Engineer: The binder covers a largely helical surface of a bacterial CBS domain-containing protein, with nonpolar side chains bordered by charged ones.

Target: MAAVREVMSETLFTVSPSTTVGEAVALMAQHRVGSMLVMDGTKLAGIFTERDTVRAISQSHDAPSHEVSSWMTQEPMTVGPDEQVEDALKTMLDNGFRHLPVVKDGEVIGIVSIRDLAG

Starting minibinder: MLSDERKREVAKRKMKELGVKEENADNILWLFMDAGVPFKKDKEVEKFVKTLVRFYMFYVDRKANQ

Analyst: Its second and third helices make most of the contacts. Every structure and outcome here is computed, so each is plausible but unmeasured.

Engineer: Binder Phe58 rests against the target's Thr20, Pro64 and Ser65. Does F58W weaken binding?

Analyst: Yes, the predicted loss is large. No reliable pose emerges, leaving the cause unclear.

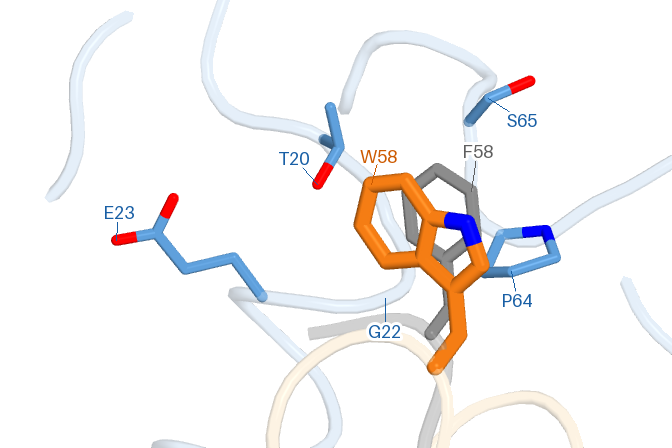
F58W near target Thr20, Pro64 and Ser65, with the old side chain gray, the new one orange and target residues blue. Dashes in these pictures mark polar contacts in a single prediction; only those that persist from model to model count as bonds in the text.

Engineer: Tyr59 touches the target's Glu23 and Ala26. Does the Y59W variant bind better or worse than the running best?

Analyst: Far worse, by prediction. Its placement is uncertain too, so no particular contact can be blamed.

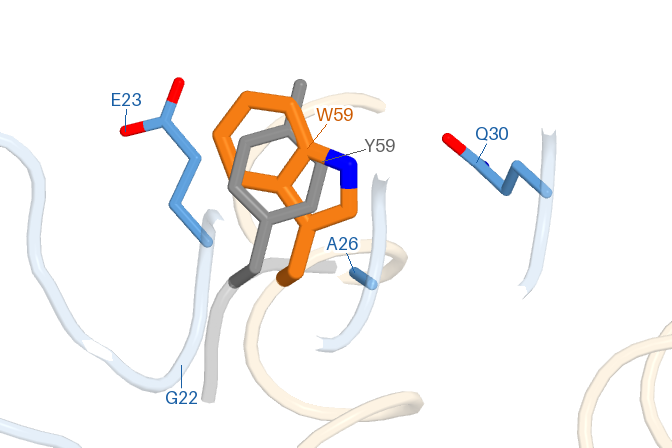
Y59W near target Glu23 and Ala26.

Engineer: Asn27 meets the target's Ala29 and Gln30 and hydrogen-bonds to Arg32. Phe48 touches target Val54 and Ile57, and Arg54 hydrogen-bonds to target His61's backbone. Do N27K, F48Y and R54Q together strengthen or weaken the complex?

Analyst: They greatly weaken the modelled complex, leaving no dependable pose. Lost hydrogen bonds could contribute, but the mutations can't be separated.

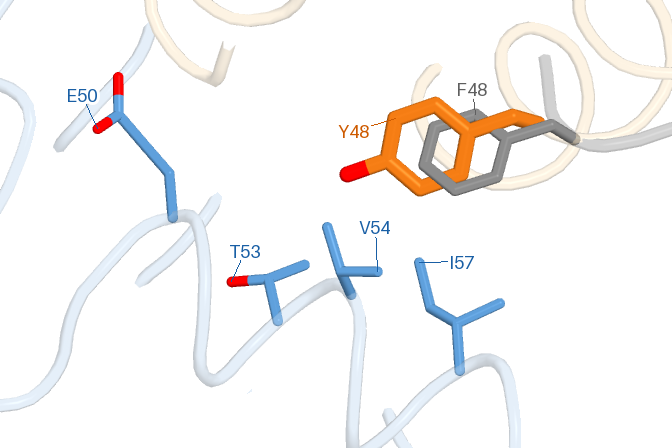
F48Y near target Val54 and Ile57.

Engineer: Ala35 touches the target's Glu50. Before I order A35M, does it hurt binding?

Analyst: No, it's predicted to help greatly, and becomes the running best. Methionine keeps Glu50 and reaches target Thr53 and Val54. Its flexible, nonpolar chain probably fills space that alanine leaves empty.

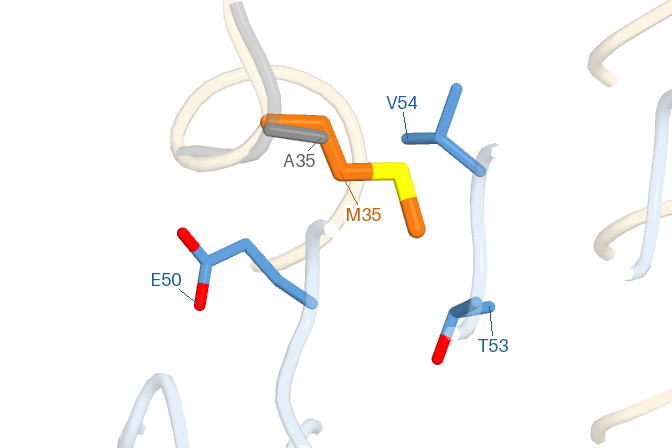
A35M with target Glu50, Thr53 and Val54.

Engineer: Ile28 grazes the target's Ala29. Phe55 nestles among target Val21, Val25, Ala56, Ile57, Ala63 and Pro64, and Tyr59 meets Glu23 and Ala26. Does the I28M, F55Y, Y59N variant bind more tightly?

Analyst: No, about as tightly in the prediction, so the running best stands. Met28 remains peripheral, Tyr55 adds hydrogen bonds to the target backbone at Ala56 and Ser60, and Asn59 loses Ala26. Gains and losses may cancel.

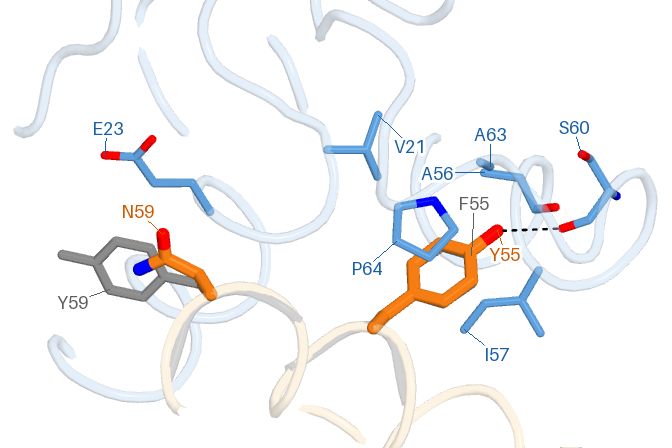
F55Y and Y59N with target Glu23, Ala56, Ile57 and Ser60.

Engineer: Back to Asn27, which hydrogen-bonds to the target's Arg32. Does N27G weaken binding?

Analyst: Yes, predicted binding falls. Glycine only skims target Ala29 and Arg32, and binder Tyr56 loses its hydrogen bond to target Gln30. Asparagine seems to organize this polar edge, and glycine may also loosen the helix.

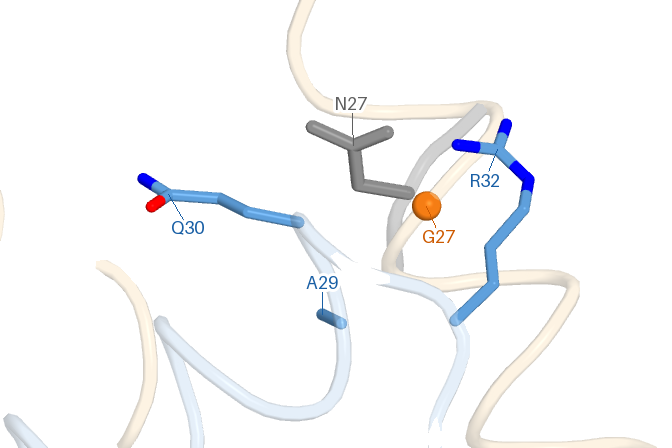
N27G with target Ala29, Gln30 and Arg32.

Engineer: Phe58 still lies against the target's Thr20, Pro64 and Ser65. With Met35 present, is F58W better or worse?

Analyst: Better in the model, and it carries forward. Tryptophan keeps those neighbors, and both it and binder Tyr59 gain target Gly22, whose lack of a side chain leaves room for rings. Since F58W fares badly with Ala35, the larger ring may help only once Met35 steadies the interface.

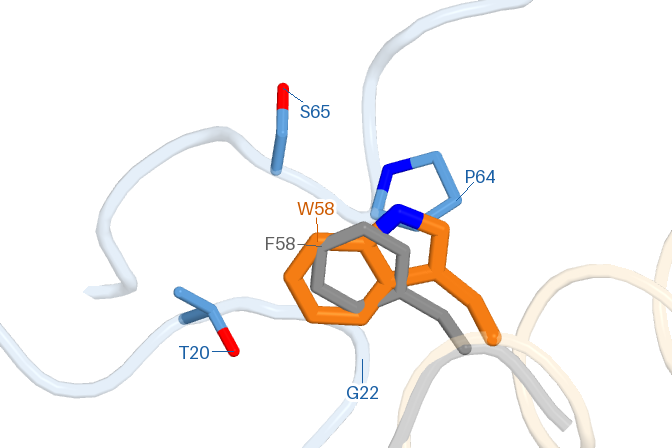
F58W with target Thr20, Gly22, Pro64 and Ser65.

Engineer: Trp30 covers the target's Arg32 and Val33, Phe55 fills the pocket around target Val21 and Ile57, and Trp58 spans target Thr20 to Ser65. Do W30Y, F55W and W58T strengthen or weaken the complex?

Analyst: They're expected to weaken it greatly. Tyr30 loses Val33, Trp55 loses target Ala56, and Thr58 makes no lasting contact. Binder Arg54 and Tyr56 also lose hydrogen bonds. Reduced aromatic coverage probably contributes, though no mutation is isolated.

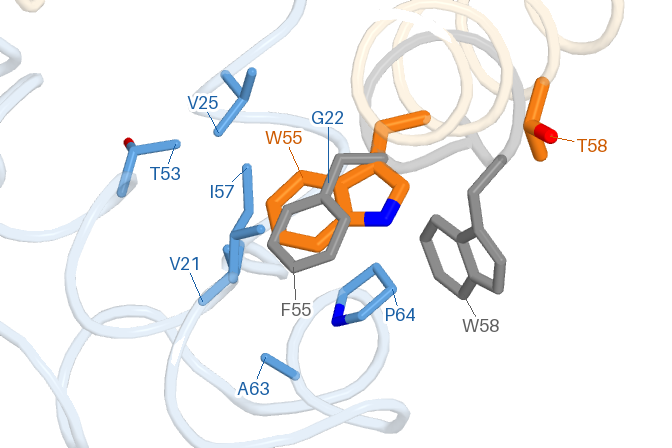
F55W and W58T with target Val21, Gly22, Ile57 and Pro64.

Engineer: Leu52 touches the target's Ile57, Arg54 hydrogen-bonds to target His61's backbone, and Phe55 occupies its pocket. Would L52V, R54I and F55Y hurt binding?

Analyst: Yes, predicted binding suffers. Val52 hardly reaches Ile57, Ile54 has no steady partner, and Tyr55 loses target Ala56 and Ala63 without forming its earlier hydrogen bonds. The shorter side chains plausibly loosen this helix's hold.

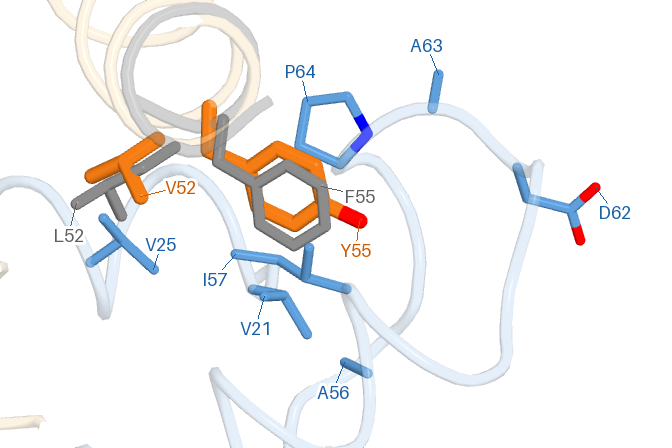
F55Y and L52V with target Val25, Ala56, Ile57 and Ala63.

Engineer: Leu52 leans on the target's Ile57. Does the L52F variant bind more tightly?

Analyst: No, far less tightly by prediction, with no trustworthy pose. A rigid ring may not fit where leucine does.

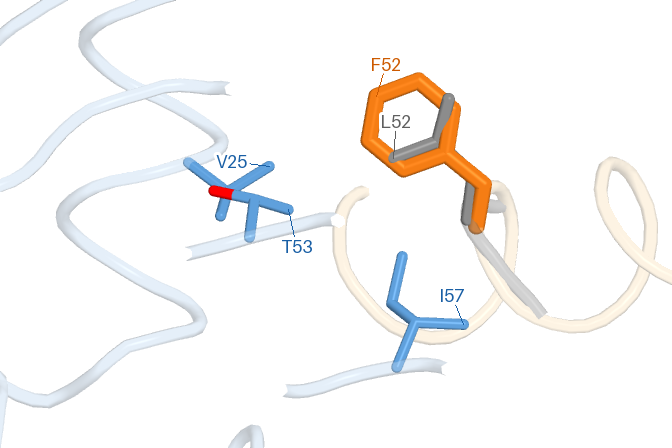
L52F near target Val25, Thr53 and Ile57.

Engineer: Leu31 touches the target's Ala29. Asp34 forms a salt bridge with target Arg115 and a backbone hydrogen bond to Arg98, while Phe55 fills its pocket. Do L31G, D34P and F55Y weaken binding?

Analyst: Yes, severely in the model, which can't place the binder convincingly. Glycine and proline could disrupt the helix, and proline removes the charge, but individual blame is uncertain.

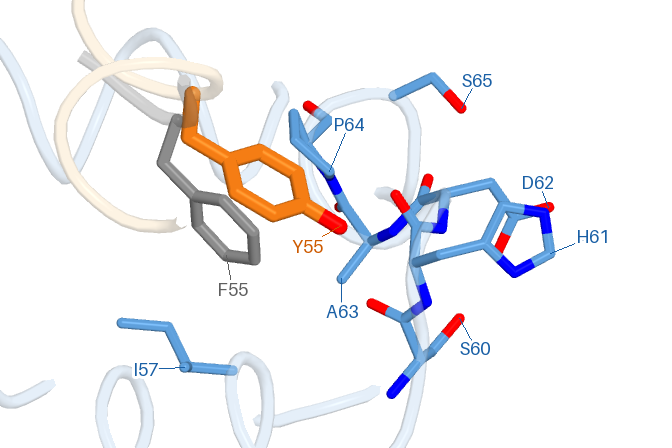
F55Y, with the variant laid onto the earlier design's pose, near target Ile57, Ser60 and Pro64.

Engineer: Tyr56 lies over the target's Ala26 and Ala29 and hydrogen-bonds to Gln30. Is Y56W better or worse?

Analyst: Predicted binding is far worse. Tryptophan keeps the alanines but loses Gln30, while binder Asn27 and Leu31 lose Ala29. The bulkier ring, lacking tyrosine's hydroxyl, seems to displace its neighbors.

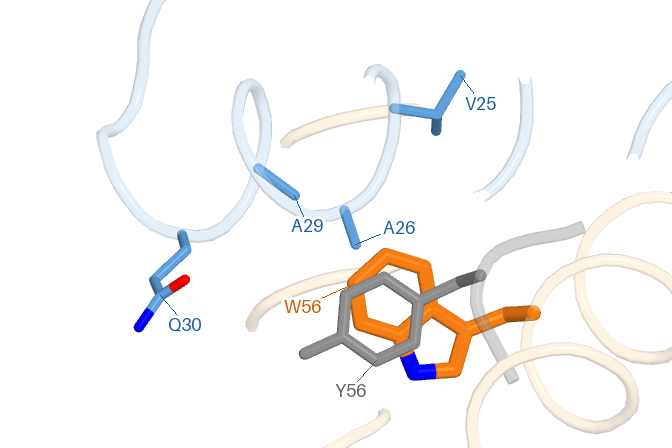
Y56W with target Ala26, Ala29 and Gln30.

Engineer: Leu31 meets the target's Ala29. Does L31M strengthen or weaken the complex?

Analyst: It weakens the predicted complex, although methionine additionally reaches target Val25, Met28 and Thr53. The contacts don't explain the loss; leucine's branched shape may simply fit better.

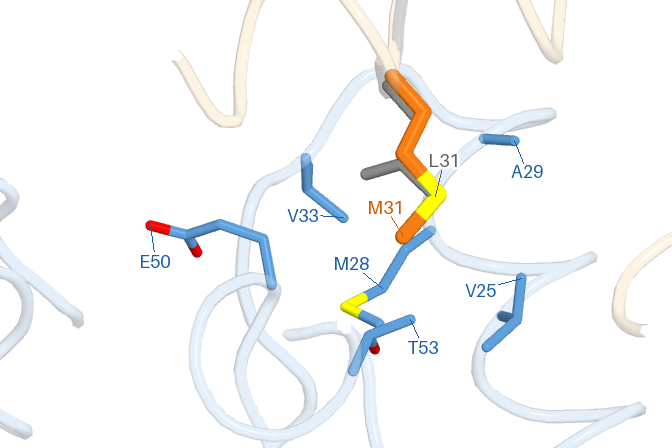
L31M with target Val25, Met28, Ala29 and Thr53.

Engineer: Val37 touches the target's Val54, Thr51 its Ile57, and Tyr59 its Gly22, Glu23 and Ala26. Before I order V37L, T51Q and Y59W together, do they hurt?

Analyst: No, they're predicted to help, and all carry forward. Each keeps the same partners, so larger side chains may cover them more fully. None earns individual credit, especially as Y59W alone fares badly in the starting design.

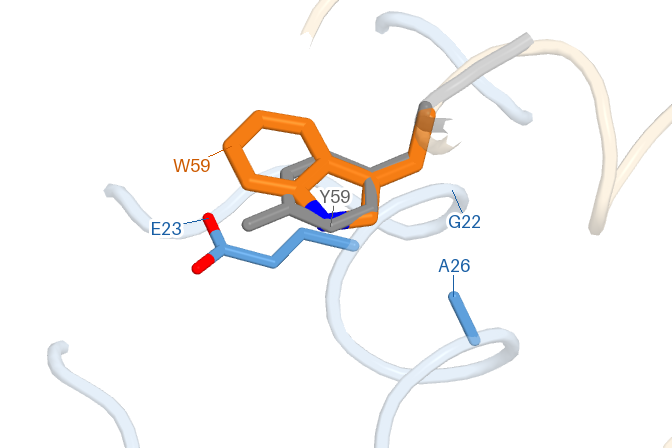
Y59W with target Gly22, Glu23 and Ala26.

Engineer: Phe55 remains in the pocket around the target's Val21, Val25 and Ile57. Does F55W alone bind more tightly?

Analyst: No, far less tightly in the prediction. Tryptophan adds target Thr53, but binder Asp34 loses a backbone hydrogen bond to target Arg115, and binder Arg54 stops lying against target His61. The oversized ring probably shifts the binder.

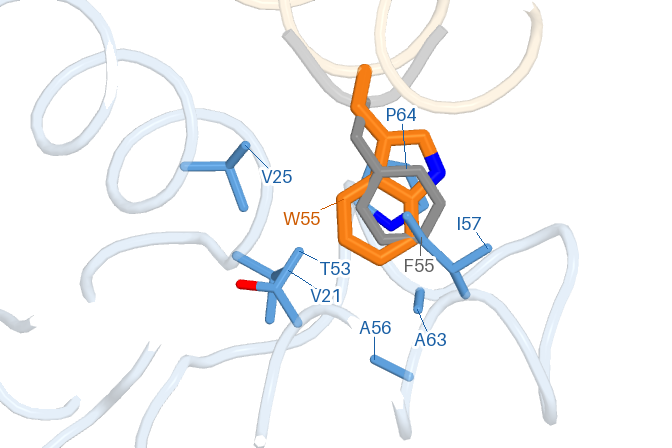
F55W with target Val21, Val25, Thr53 and Ile57.

Engineer: Leu31 still touches the target's Ala29. Does L31A weaken binding?

Analyst: Yes, the computed loss is large, and no credible pose remains. Alanine suits helices, so missing nonpolar bulk is the likelier cause.

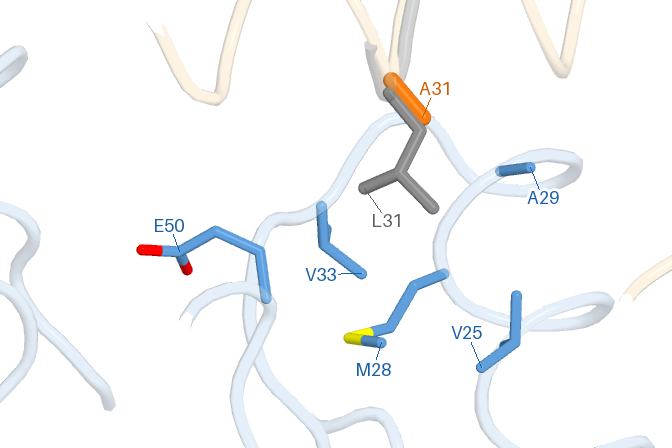
L31A, with the variant laid onto the earlier design's pose, near target Val25, Met28 and Ala29.

Engineer: Which design is best overall?

Analyst: The one carrying A35M, V37L, T51Q, F58W and Y59W. It has a confidently modelled interface and is predicted to bind far better than the start.

Final design: MLSDERKREVAKRKMKELGVKEENADNILWLFMDMGLPFKKDKEVEKFVKQLVRFYMWWVDRKANQ

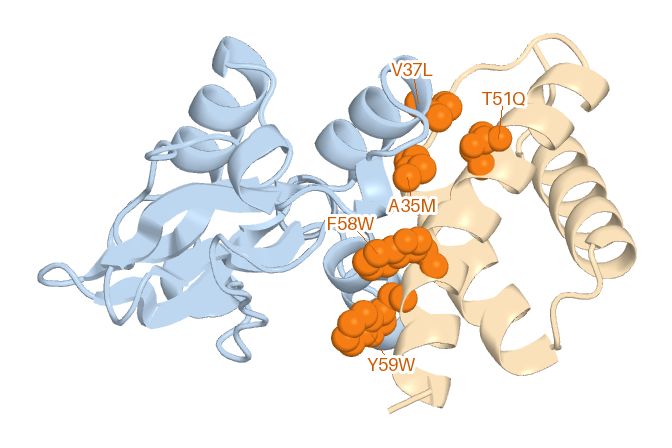
The final complex, target pale blue and binder pale orange, with side chains that differ from the start as orange spheres.

Engineer: What does this target want from a binder?

Analyst: The predictions favor closely fitted nonpolar side chains: Met35 against target Thr53 and Val54, Leu31 against target Ala29, Leu52 beside target Ile57, and Phe55 in the pocket. With Met35 present, they favor Trp58 near target Gly22, and Leu37, Gln51 and Trp59 as a group.

At the polar edges, they favor binder Asn27 and Tyr56, hydrogen-bonded to target Arg32 and Gln30. The best design also retains Asp34 and Arg54, paired with target Arg115 and His61, though neither is tested alone.

They disfavor tryptophan at binder positions 55 and 56, phenylalanine at 52, glycine at 27, and alanine or methionine at 31. Extra bulk appears useful only where the target leaves room.